The target is a coiled coil domain-containing protein from Sulfurospirillum.

Target sequence: MSDKELYIQKIQSEINEWKAQIELFRAKASSATADAKISINNNIKAFEEKVEEGKAKLEELSKSTESTFDSMKKTFETKWEIIKTAIKDTTKKLNA

Starting nanobody (both chains are numbered sequentially): EVQLVESGGGLVQAGGSLRLSCVASGIINGFQFAAWYRQPPGNERDWVATITLITKKYADSVKGRFTVSRDNAKNTLYLQMNSLEPEDTATYYCWDLLLDIWGQGTLVTVSS

Co-folded model of the target and the binder:
């Protein structure tokens, strides 16, 4: 399996994990105050949009040539890691 | 419509310090998930620093010299830049994840 194929599989797994975390956020929001619920749901909407954008970018990566893959991966990773960190921090805050 | 406006750039001698500000005009959630990027002349936009709810991260090239912070009451994101080097010369941009928008940038020039 190529380095590109391994990377794509890793990102697919992260997407699936994030979808599960977002559903947990929805469950926790149901017991929140009205103001907190609105804030949590706005964050959920934004995370879902970023997941969908990431899926589209992942498809572009899968079609890239070897010469462009590393550049596209680098650009993708910067925003992807921010989203990943944001979801992780949201989980910690809601469990606290 | 929400806009992000960077300020605080300018000309500074190597070894000097600058503090950049990014102010949101309009309604925003206080830069919960935000980042600083920079674009050196003639180059691609590079990631510099990230701030989330409880986490701060830095590019290796700025670690120990730059500090990202925010003031939610003022809807302002900050980048404190110390021990500046000529290689830090770039236009600096802020970015907010929830709004997915960029500012216009502020130019930092570090002379030797």

All structures and binding outcomes here are computed predictions, not measurements.

## Step 1: position 52

The binder is mutated from T to V at position 52, in CDR2, where threonine packs against target T85 and hydrogen-bonds to D89. The variant scores far below the starting design, which remains the reference. No reliable pose emerges. Valine has a similar shape but no hydroxyl, so the bond to D89 probably matters.

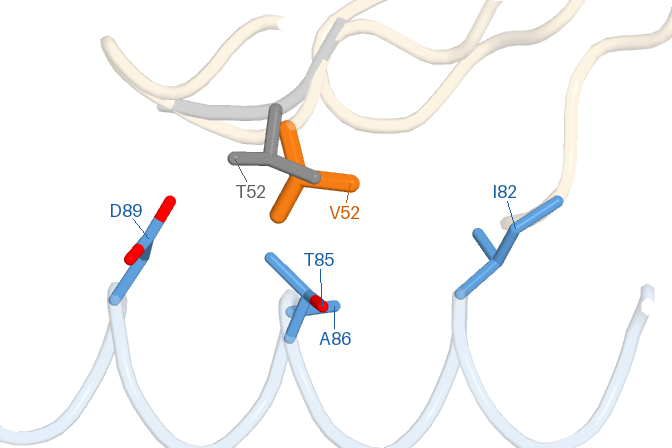
T to V at position 52, overlaid on the reference pose near I82, T85, A86 and D89, with the old side chain gray, the new one orange and target residues blue. Each close-up shows one of several predicted models, with close polar atoms joined by dashes; the text goes by what most predictions agree on, which may be fewer bonds.

## Step 2: position 57

The mutation K to A at position 57 replaces a CDR2 lysine that hydrogen-bonds to target T85. Predicted binding is much weaker, and the mutation is dropped. The binder cannot be placed with confidence, perhaps because alanine cannot supply that bond.

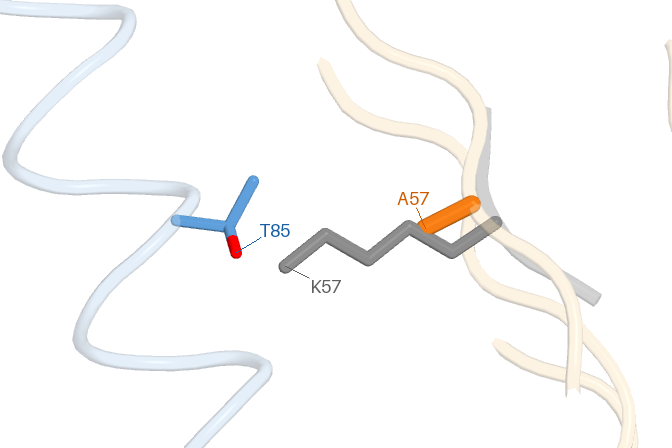
K to A at position 57, beside target T85.

## Step 3: positions 53 and 98

L to F at position 53 accompanies L to I at position 98, in CDR3. L53 rests against target D89 and K93, while L98 grazes N43 and A46. The pair is predicted to bind more tightly and becomes the reference. F53 keeps the same partners, I98 sits more firmly against N43 and A46, and binder L97 reaches target F47. Better packing may outweigh the loss of CDR2 backbone bonds to D89, though neither mutation can be credited alone.

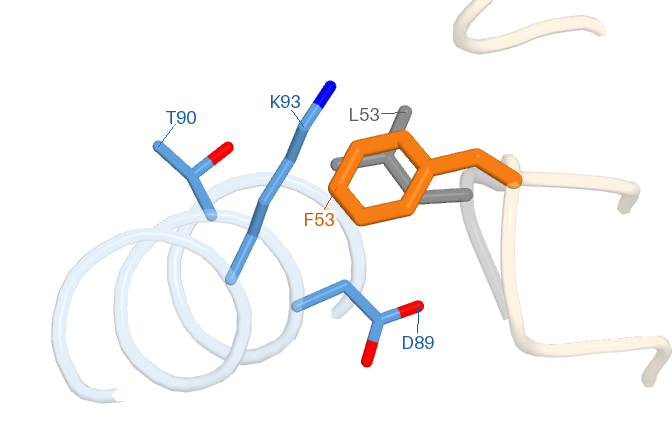
L to F at position 53, with target D89, T90 and K93.

## Step 4: positions 32 and 100

This step combines Q to R at position 32, in CDR1, with D to E at position 100. Q32 hydrogen-bonds to target N43, and D100 forms a salt bridge with K50 near the like-charged E53. The combination is expected to hurt badly and is discarded. Its pose is uncertain, but either longer side chain could upset these polar pairings.

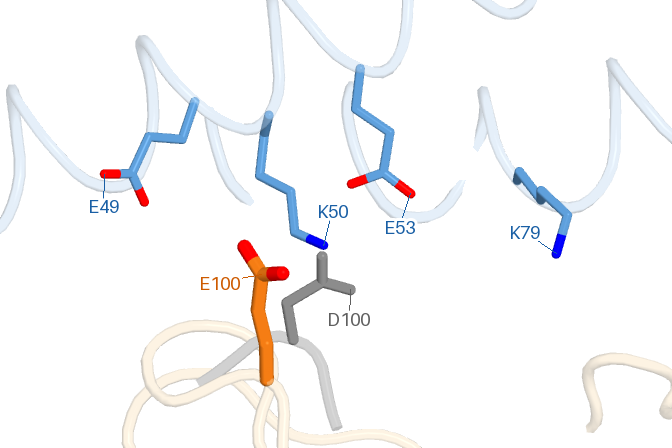
D to E at position 100, with target E49, K50, E53 and K79.

## Step 5: positions 35 and 53

The mutations are A to P at position 35, which contacts target I82, and F to I at position 53, which contacts D89 and K93. The variant scores below the reference and is not kept. P35 still meets I82, but I53 loses its packing on D89. Reduced coverage of the helix or backbone strain from proline could be responsible.

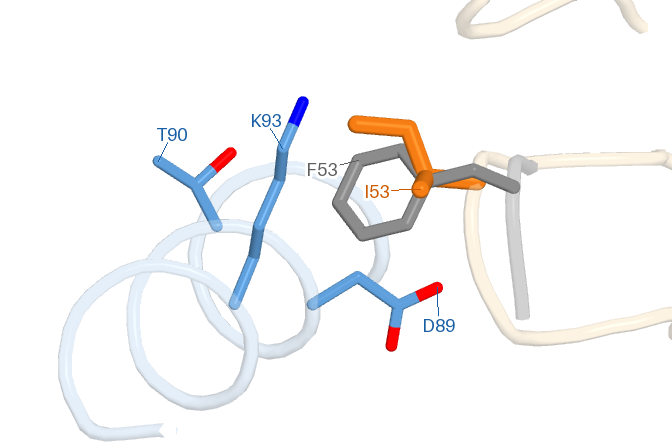
F to I at position 53, with target D89, T90 and K93.

## Step 6: positions 52 and 54

T to Y at position 52 is paired with I to K at position 54. T52 hydrogen-bonds to target D89, and I54 lies against D89 and K92. The variant is predicted to bind far more weakly, so the reference stands. No dependable pose is found. Tyrosine may be too bulky to replace threonine, and lysine may be repelled by K92.

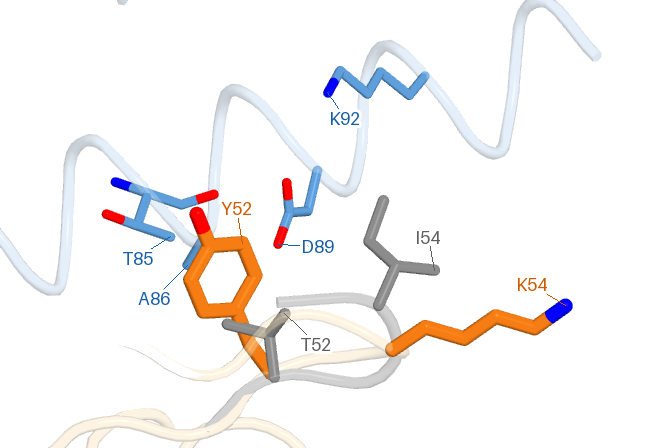
T to Y at position 52 and I to K at position 54, overlaid on the reference pose near target T85, A86, D89 and K92.

## Step 7: position 97

L to Q at position 97 alters a CDR3 residue nestled among target F47, K50, I82 and I83. It scores far below the reference and is set aside. The pose is unresolved, probably because a polar amide suits this largely hydrophobic patch poorly.

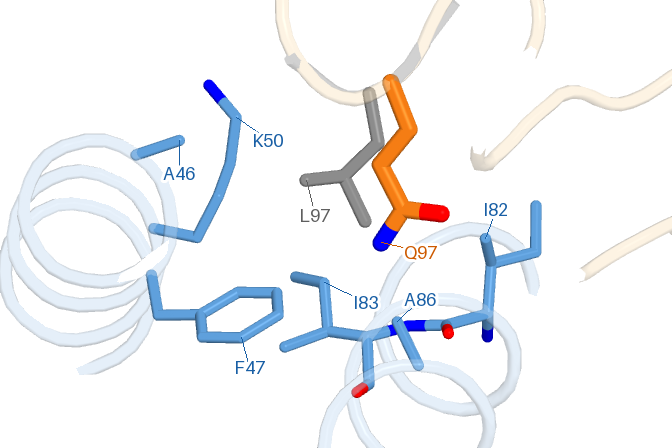
L to Q at position 97, overlaid on the reference pose near target A46, F47, K50, I82, I83 and A86.

## Step 8: position 54

The mutation is I to Y at position 54, where isoleucine touches target D89 and K92. It is expected to help and is carried forward. Y54 extends the packing to K93 and bonds to D89 through its backbone, while binder T52 settles against T85, A86 and D89. The broad ring likely suits the hydrocarbon stems of the lysines.

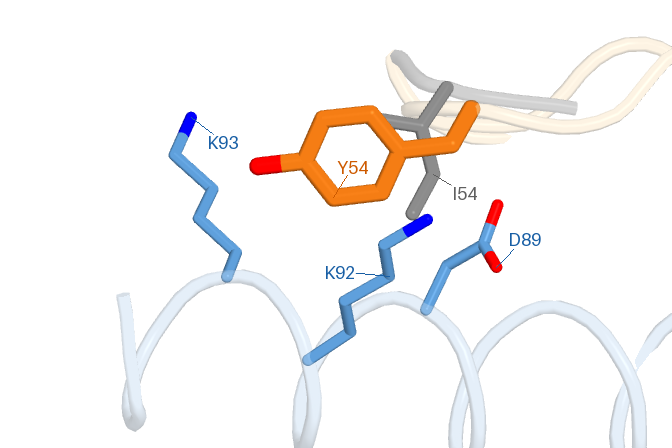
I to Y at position 54, with target D89, K92 and K93.

## Step 9: position 54

Y to K at position 54 replaces the ring lying against target D89, K92 and K93. Predicted binding falls sharply, and tyrosine stays. K54 only brushes D89, and the backbone bonds from positions 53 and 54 to that residue disappear. Lost packing and repulsion from the target lysines plausibly outweigh any attraction to D89.

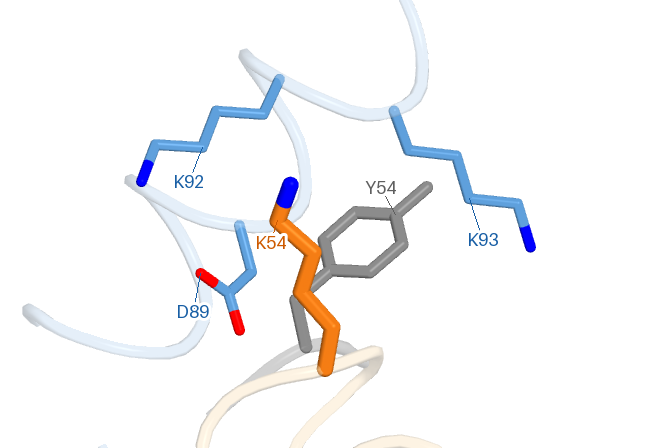
Y to K at position 54, with target D89, K92 and K93.

## Step 10: positions 33 and 35

Two CDR1 mutations are made, F to W at position 33 and A to G at position 35. F33 packs against target F47 and A86, and A35 lightly touches I82. Together they score far below the reference and are dropped. W33 adds contact with N43 and binder K57 gains a salt bridge to target E81, but binder Q32 loses its bond to N43. The larger ring may displace its neighbors, or glycine may loosen the fold.

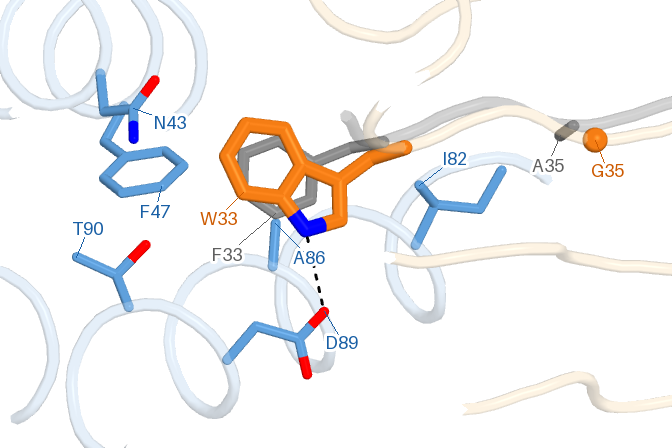
F to W at position 33 and A to G at position 35, with target N43, F47, I82, A86, D89 and T90.

## Step 11: positions 30, 31 and 98

The mutations are G to S at position 30, F to L at position 31 and I to N at position 98. Of the old residues, only I98 steadily touches the target, at N43 and A46. Predicted binding is essentially unchanged, and the reference is retained. N98 hydrogen-bonds to N43 and binder N29 to target S39, which may simply offset the lost packing.

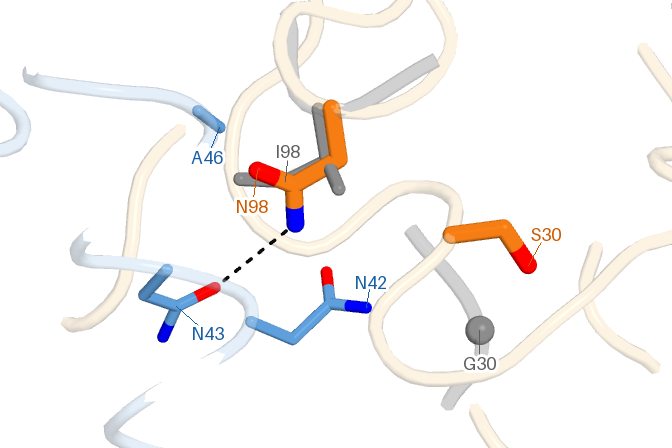
I to N at position 98 and G to S at position 30, with target N42, N43 and A46.

## Step 12: positions 50 and 53

T to R at position 50 is combined with F to Y at position 53. T50 contacts target I82, while F53 covers D89, T90 and K93. The pair is expected to hurt severely and is not adopted. No trustworthy pose results. A long, charged arginine seems ill suited to I82, although the added hydroxyl at position 53 could also contribute.

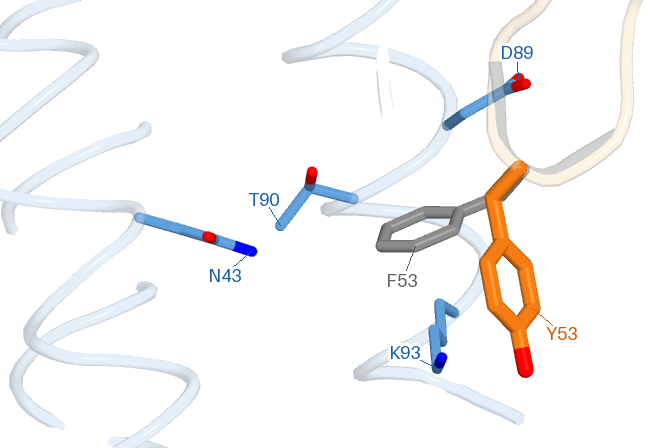
F to Y at position 53, overlaid on the reference pose near target N43, D89, T90 and K93.

## Step 13: positions 54 and 98

This step tests Y to H at position 54, against target D89, K92 and K93, with I to V at position 98, against N43 and A46. The variant is predicted to bind more weakly and is discarded. H54 keeps the same partners, whereas V98 no longer reaches N43. Either smaller side chain may bury less surface.

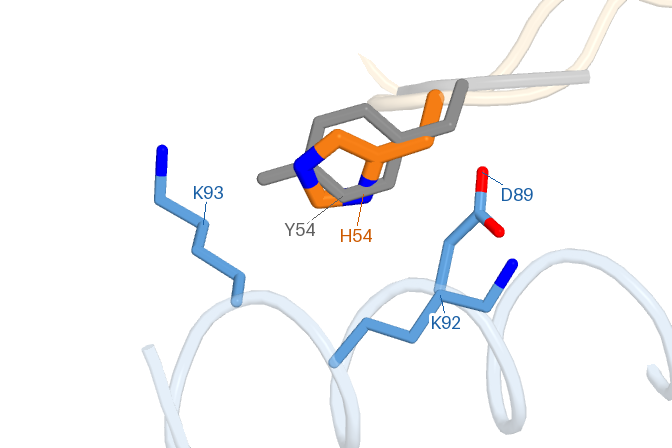
Y to H at position 54, with target D89, K92 and K93.

## Step 14: position 53

F to N at position 53 exchanges the ring covering target D89, T90 and K93 for an amide. It scores below the reference, so phenylalanine remains. N53 keeps the backbone bond to D89 but none of the packing, suggesting that a large nonpolar surface is useful here.

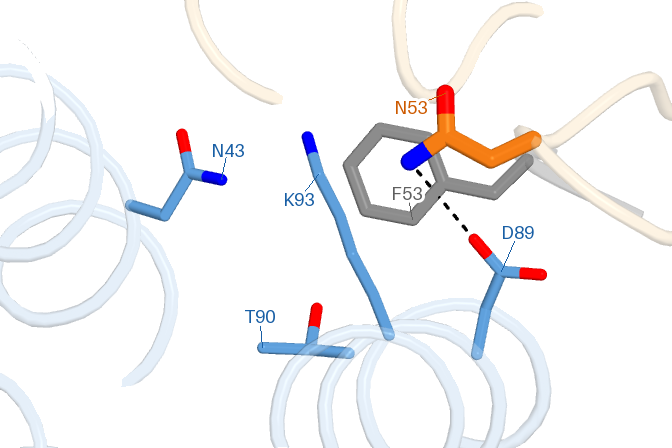
F to N at position 53, with target N43, D89, T90 and K93.

## Step 15: positions 54 and 97

Y to E at position 54 accompanies L to Q at position 97. Y54 contacts target D89, K92 and K93, and L97 contacts F47, I82 and I83. Much weaker binding is predicted, and neither is kept. The pose is again uncertain. Q97 alone had a similar effect in step 7, so little can be inferred about E54.

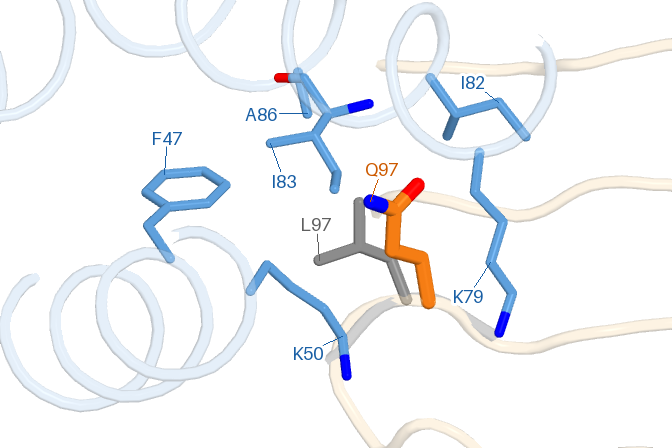
L to Q at position 97, overlaid on the reference pose near target F47, K50, K79, I82, I83 and A86.

## Step 16: positions 31, 98 and 99

The mutations are F to L at position 31, I to N at position 98 and L to A at position 99. I98 rests against target N43 and A46, while the others lack persistent contacts. The variant scores above the reference and replaces it. N98 hydrogen-bonds to N43 while still touching A46, and binder I28 and N29 engage target N42 and S39, respectively. Step 11 shared L31 and N98 without a gain, so adding A99 or retaining G30 may matter, perhaps through loop shape.

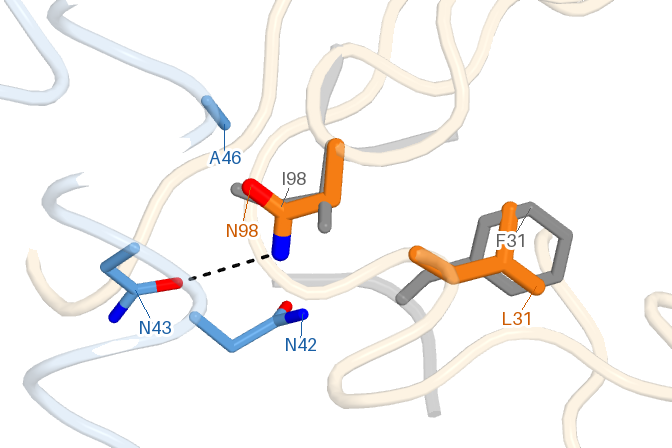
I to N at position 98 and F to L at position 31, with target N42, N43 and A46.

## Step 17: positions 28, 33 and 53

I to S at position 28 joins F to Y at positions 33 and 53. I28 touches target N42, F33 touches N43, F47 and A86, and F53 touches D89, T90 and K93. The set is expected to hurt greatly and is dropped. No convincing pose emerges. All three mutations add hydroxyls at packing sites, which may be costly to bury.

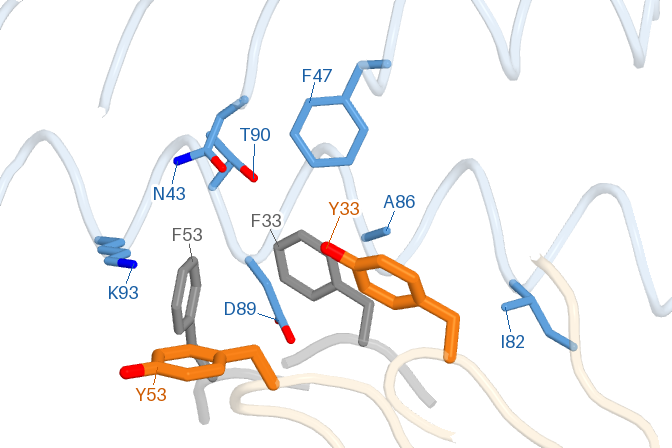
F to Y at positions 33 and 53, with target N43, F47, I82, A86, D89, T90 and K93.

## Step 18: positions 55, 95 and 98

The mutations are T to P at position 55, W to L at position 95 and N to F at position 98. T55 hydrogen-bonds to target D89 through side chain and backbone, W95 packs against K79 and I82, and N98 bonds to N43. The variant scores far below the reference, which stands. Its placement is unreliable. Each mutation removes hydrogen-bonding groups or a broad ring, so any could be responsible.

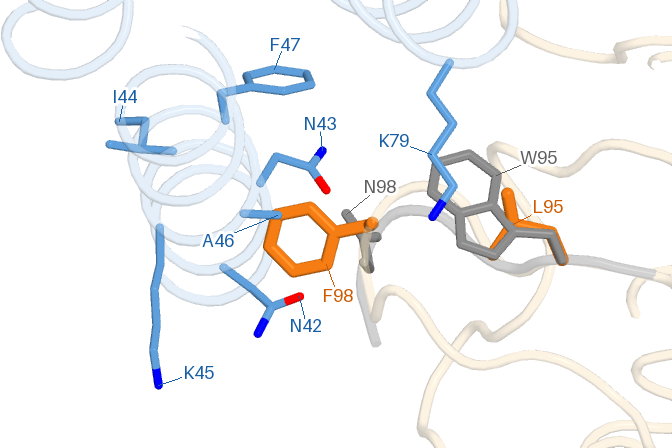
N to F at position 98 and W to L at position 95, overlaid on the reference pose near target N42 to F47 and K79.

## Overall design

The best design, from step 16, has a confidently modelled interface and is predicted to bind far more tightly than the start. It carries the new residues L31, F53, Y54, N98 and A99.

Final sequence: EVQLVESGGGLVQAGGSLRLSCVASGIINGLQFAAWYRQPPGNERDWVATITFYTKKYADSVKGRFTVSRDNAKNTLYLQMNSLEPEDTATYYCWDLNADIWGQGTLVTVSS

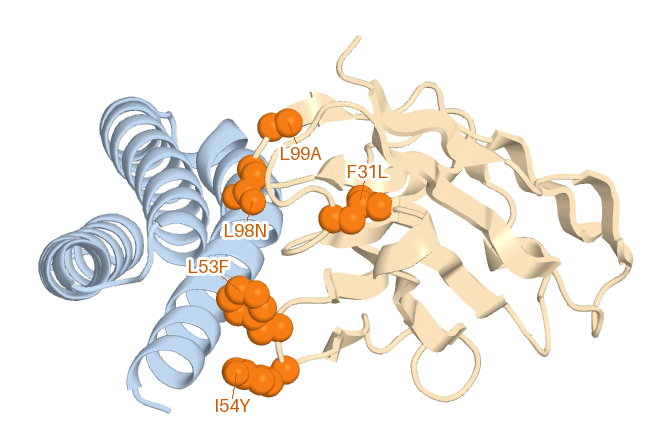
The final complex, with the target pale blue, the binder pale orange and side chains differing from the start shown as orange spheres.

The predictions favor a binder that covers the target's hydrophobic helical patch at F47, I82, I83 and A86, here with L97, F33 and W95. Beside it, they favor the hydroxyls of binder T52 and T55 bonding to target D89, K57 bonding to T85, and aromatic F53 and Y54 lying against the target's lysines. Binder N29, Q32 and N98 supply amides for target N43, and D100 pairs with K50 and K79, although these contributions are not isolated.

The clearest things to avoid are valine at binder position 52, alanine at 57, a small polar residue at 53, lysine at 54 and glutamine at 97. Larger or more polar rings at 33 and tyrosine at 53 also appear unfavorable, but were tested only alongside other mutations.